Engineer: What surrounds the phenylalanine in the middle of this site?

Analyst: It sits on a strand of the target, a Streptomyces protein of peptidase inhibitor family I36, beside a proline-bearing loop. Structures and outcomes here are all computed, with nothing measured.

Engineer: The target sequence is MRNIPLRTITFGAAFSAALTLTLSGTAQADGDGDCTDTGNICVYDGTEWGATGGHYDLNDPHSSLAGLDWIGGGTGDVNDDISSMAVRGPYTSCIGFVFWKDTGYSGAWKLGFSYNASPASLDGTIYNNAISSFKKDC

The starting minibinder, our first reference, is DEERRRRRDRFYISYEGDTYYVMDANGRPFLWAELLATDEEDIEELMEKFGFKDEDDRFRPRPL

Co-folded model of the target and the binder:
């Protein structure tokens, strides 16, 4: 049987599988734990970008961070519990990332960071453990 | 004198309404927040706490 040369079907299937993987939108979805996706910012429960506690990858707008459970450590959800954040993957054309004190992109203050700004610690500031909503500034 | 100007141009503050912007040398925002009680000293303290301070560079506002 000379089906071994016809195993080029395997070549075609592998090519198609690799192509579908590169087109997967789940790589940019919030909360899949992949901080390296294009346009994401990861937020961390602890200071120093995940030295302790959990992380959560953000991209889409969230008028409330409640119910976004920490990934890889920590307890509870992201809401009022962020102490550091970092961009780990490629940039987009957005200006940066904006965080608000209260839900609904509101409250006494907002805090914005560009893609080049990855605060190691919010500790000792009014912003620590106080962020309740997020969206990118585009 | 040029050395001093170059260090002063690394970051500067620009204000728009109730928002201050820490701007890089290319005029792009790096960090921004609402002016609740923030002044230059508070902004330098925030930059240090956030870990943005380097050994050669201090944030300094300049007029636009």

How do they meet?

Analyst: The binder's third strand pairs with the target's G112 and S114, while its second helix lies near target F113 and P119. Mutations always refer to the binder.

Engineer: Any binding benefit from L31P/E34K?

Analyst: None. It's a large predicted liability, with no reliable placement. In the third strand, L31 touches target F113 and E34 touches target K110. Proline may disrupt the strand and lysine may repel K110, but the effects aren't separated.

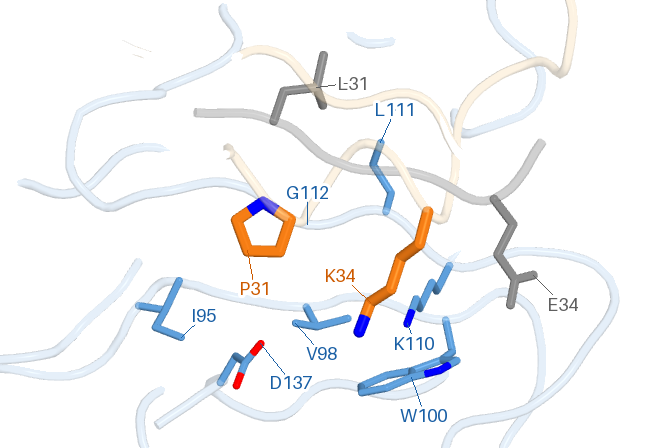
L31P/E34K laid onto the earlier pose near target K110 and L111, with old side chains gray, new ones orange and target residues blue. Here and below, any dashes link polar atoms that lie close in one sampled model; some don't hold up in repeat predictions, and the text doesn't count them.

Engineer: Is the effect of L31E on affinity positive, negative, or null?

Analyst: Strongly negative, in the prediction. The binder no longer docks convincingly, probably because a charge suits target F113 poorly.

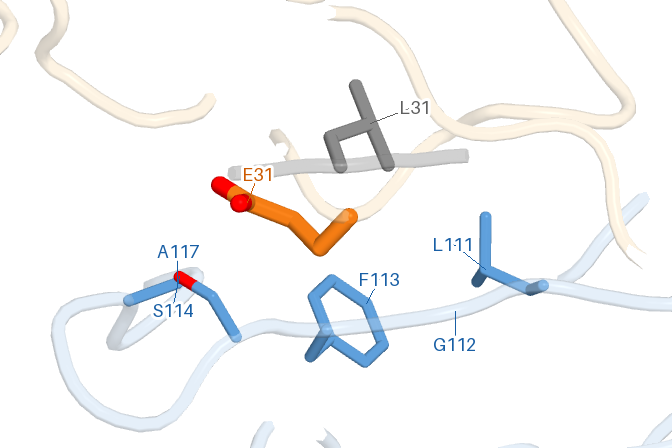
L31E beside target F113 and S114.

Engineer: Does L31F reduce binding?

Analyst: No, predicted binding increases, making this the reference. F31 still meets target F113, and binder W32 gains target G96 and S114. An aromatic ring may seat the strand better.

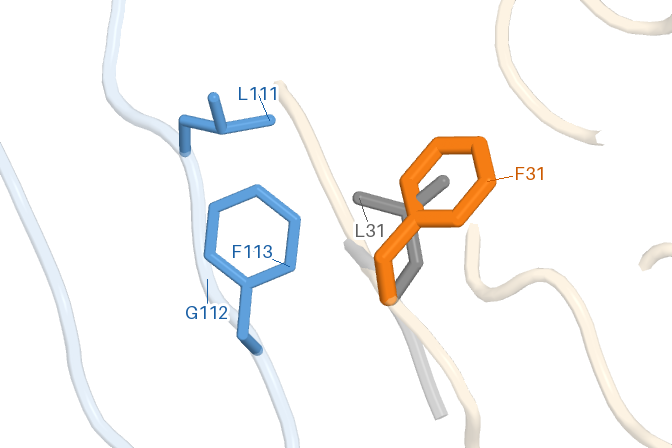
L31F with target L111, G112 and F113.

Engineer: Is there a benefit from E34R/F50L this round?

Analyst: None, it's a predicted liability. R34 adds backbone hydrogen bonds but brings positive charge near target K110. In the second helix, F50 touches target L111, F113, P119 and L122, whereas leucine keeps only P119 of those. Either mutation could be responsible.

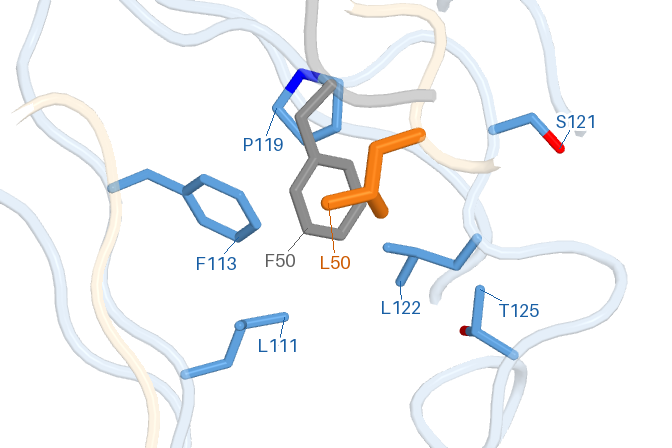
F50L among target L111, F113, P119 and L122.

Engineer: Is F30I/W32V/K49N positive, negative, or null?

Analyst: Sharply negative for modelled affinity, with no trustworthy pose. F30 and W32 make the strand pairing, and the helix's K49 hydrogen-bonds to target backbone, so several attachments change together.

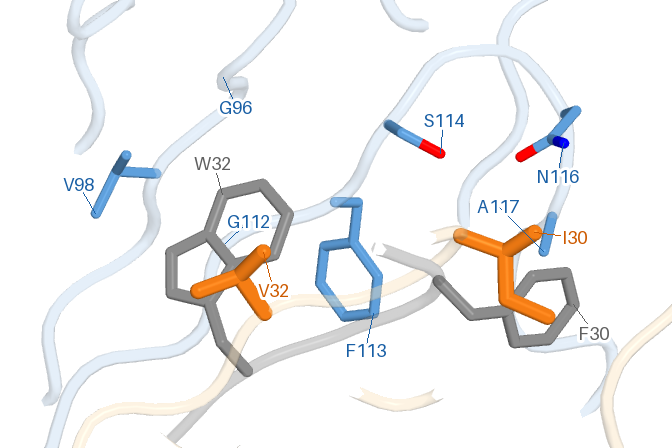
W32V and F30I near target G112, F113 and S114.

Engineer: Does T19E/W32F/P61H weaken binding?

Analyst: Yes, the model has it weaker. E19, in the second strand, gains a salt bridge with target K110, but the tail's H61 loosens from target N116. F32 keeps the G112 pairing while shifting from target G96, F113 and S114 toward V98 and K110. Those losses may outweigh the bridge.

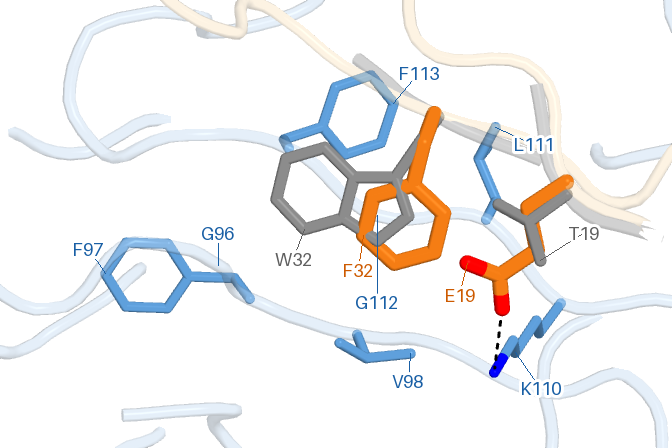
W32F and T19E near target V98, K110 and G112.

Engineer: Anything gained from S14L/I43V?

Analyst: Yes, a predicted benefit, and both mutations join the reference. These positions, in the first strand and second helix, make no lasting target contact before or after, so contacts don't explain it.

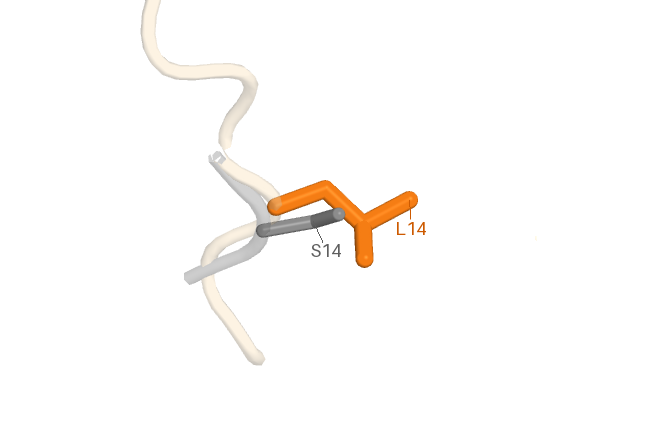
S14L, with no target residue close enough to draw.

Engineer: Which way does L36E/D42S move affinity?

Analyst: Neither way appreciably, as predicted, so the reference stays. Loop residue L36 only grazes target A108, W109 and I126, E36 loses that, and helix position 42 stays clear. Binder A37 gains target W109, perhaps offsetting contacts lost by binder E34 and P63.

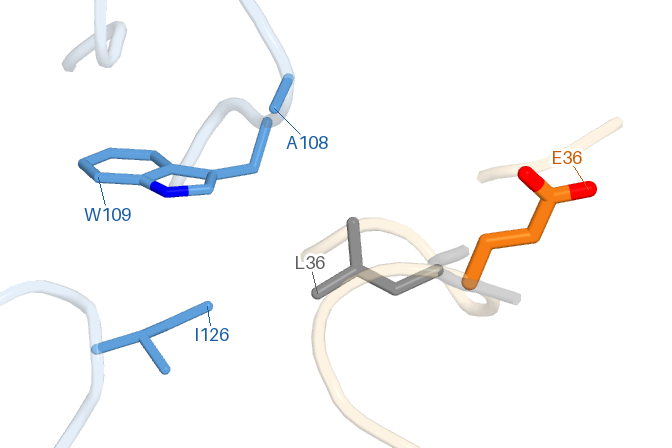
L36E near target A108, W109 and I126.

Engineer: Does F30L/K49H/R62E reduce binding?

Analyst: Yes, greatly in the model, which finds no dependable pose. In the reference, F30 rests against target N116 and A117, K49 against T125, and the tail's R62 skims R88. The cause can't be singled out.

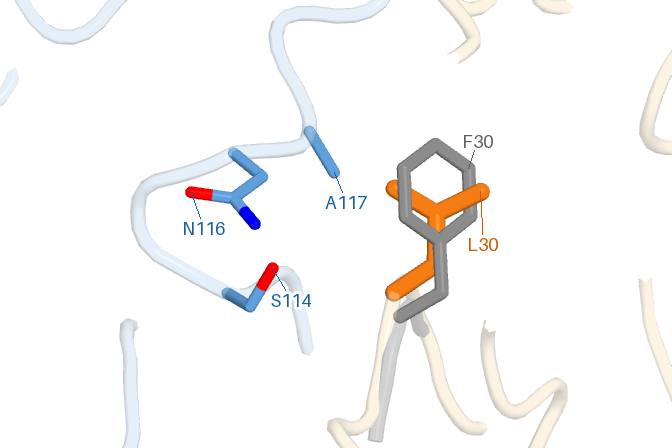
F30L beside target S114, N116 and A117.

Engineer: Any benefit from T19R/F30L/F31L?

Analyst: None. It's a major predicted liability, and docking becomes uncertain. Besides changing F30, it removes the favorable ring against target F113 and may put positive charge near target K110.

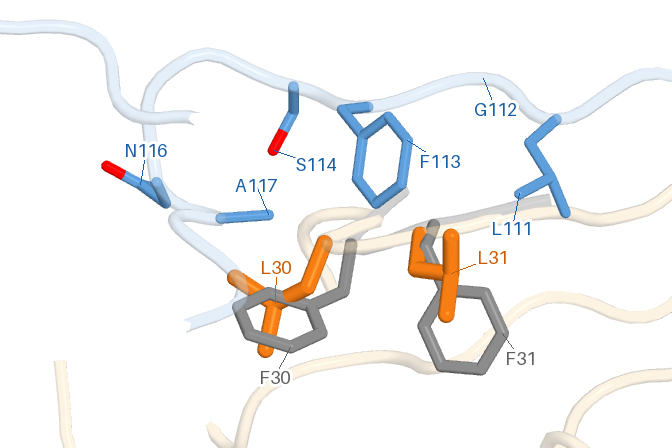
F30L and F31L near target F113, S114 and N116.

Engineer: Is W32V/L36E positive, negative, or null?

Analyst: Strongly negative, by prediction, and the pose moves. W32 spreads over target I95, G96, V98 and G112 through S114, while valine retains only the G112 backbone bond. E36 again loses its faint contacts, as in a neutral round, so I suspect valine.

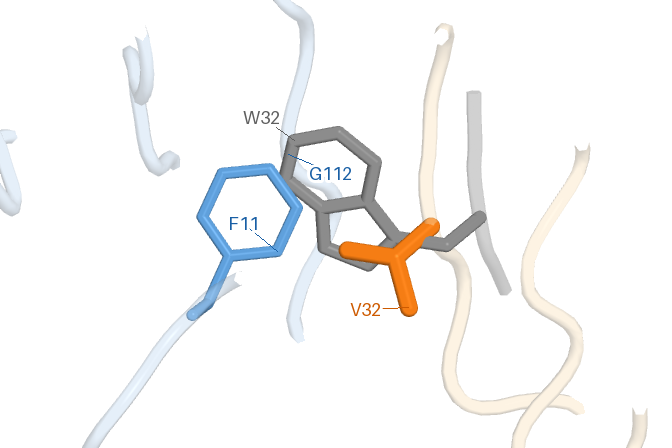
W32V with the old binder laid onto the new pose, near target F11 and G112.

Engineer: Does A33E/L36I/F50Y cost binding?

Analyst: Yes, heavily in the prediction, leaving no credible placement. Strand residue A33 lies near target L111, and F50 occupies the hydrophobic patch alongside. A new charge or hydroxyl could be unwelcome there, though neither is separated from L36I.

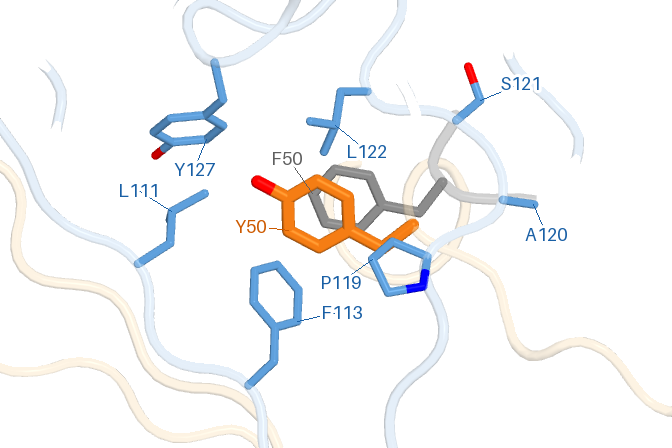
F50Y among target L111, F113, L122 and Y127.

Engineer: Does F30E/K49L/R62K bring any benefit?

Analyst: No, a large predicted loss, without a settled pose. Glutamate replaces the ring against target N116 and A117, and leucine lacks K49's amine for hydrogen bonding. Their shares, and R62K's, are unclear.

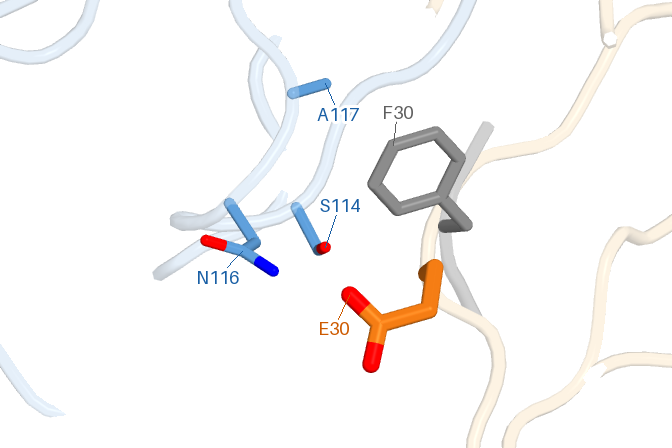
F30E beside target S114, N116 and A117.

Engineer: And W32V alone: positive, negative, or null?

Analyst: Strongly negative for computed affinity. The backbone bond to target G112 survives, but the side-chain contacts vanish. Glycines leave room on a sheet's surface, which tryptophan probably fills and valine cannot.

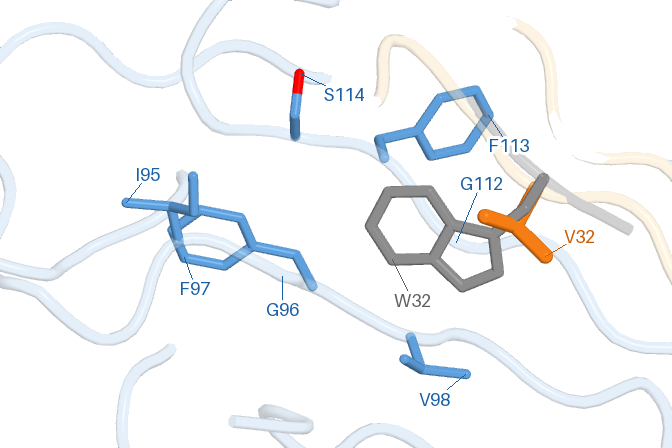
W32V over target I95, G96, V98 and G112.

Engineer: Does F30L/L36E/K49S reduce binding?

Analyst: No, predicted binding increases, and this becomes the reference. L30 still pairs with target S114 but leaves N116 and A117, E36 is free of the target, and S49 merely brushes T125. Meanwhile binder P61 gains target A117, and binder R62 gains a salt bridge with target E48 and contact with target W49. That tail rearrangement may explain the gain, though no single mutation earns credit. Evidently F30L is tolerable in some combinations.

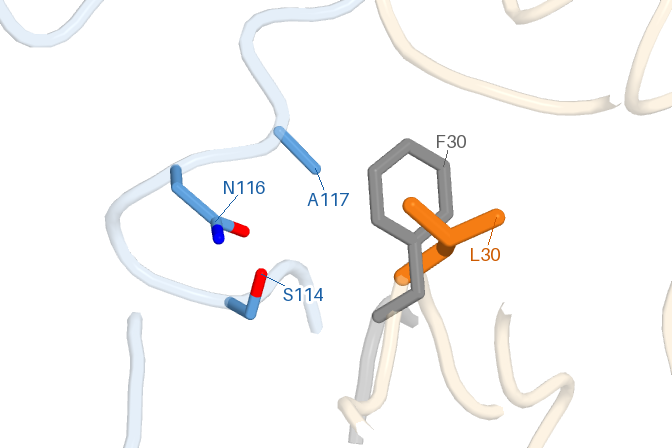
F30L near target S114, N116 and A117.

Engineer: Any benefit from D1Q/F50M?

Analyst: None. It's a severe predicted liability, with a shifted pose. Position 1 stays off the target. M50 keeps target F113 and P119 but loses L111, L122 and the A120 backbone bond, and binder R62's salt bridge breaks.

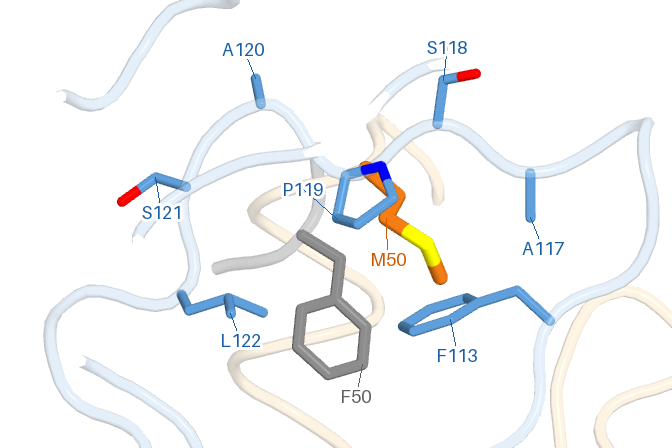
F50M near target F113, P119 and L122.

Engineer: Is F50M by itself positive, negative, or null?

Analyst: Strongly negative in the model, so it suffices without D1Q. Methionine reaches only target A117 and P119, and the tail again loses its bridge. The patch seems to need phenylalanine's flat, rigid ring.

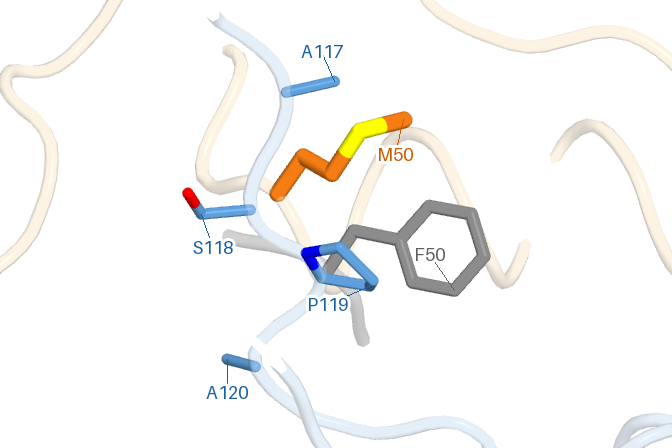
F50M with the old binder laid onto the new pose, near target A117 and P119.

Engineer: Which design comes out best?

Analyst: The one carrying S14L/F30L/L31F/L36E/I43V/K49S, predicted to bind far better than the start, with a confidently modelled interface. Its sequence is DEERRRRRDRFYILYEGDTYYVMDANGRPLFWAELEATDEEDVEELMESFGFKDEDDRFRPRPL

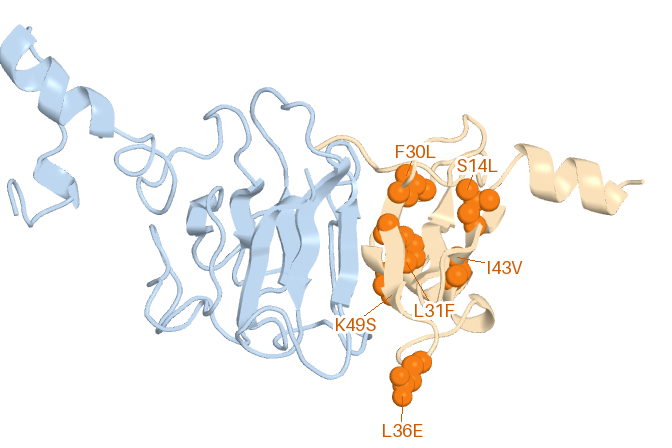
The final complex, target pale blue and binder pale orange, with side chains that differ from the start as orange spheres.

Engineer: So what does this target want?

Analyst: The predictions favor a strand pairing with target G112 and S114 through binder positions 32 and 30. They favor phenylalanine at 31 against target F113, tryptophan at 32 across target I95, V98 and G112, and phenylalanine at 50 among target L111, F113, P119 and L122. Around that core, binder E34 meets target K110, F52 meets target F113, and R62 bridges to target E48, though none is tested alone. Positions 30, 36 and 49 can take leucine, glutamate and serine together.

They argue against glutamate at 31, valine at 32 and methionine at 50. Proline in the pairing strand, positive charge near target K110, and other replacements at 32 or 50 also look unfavorable, but appear only in combinations.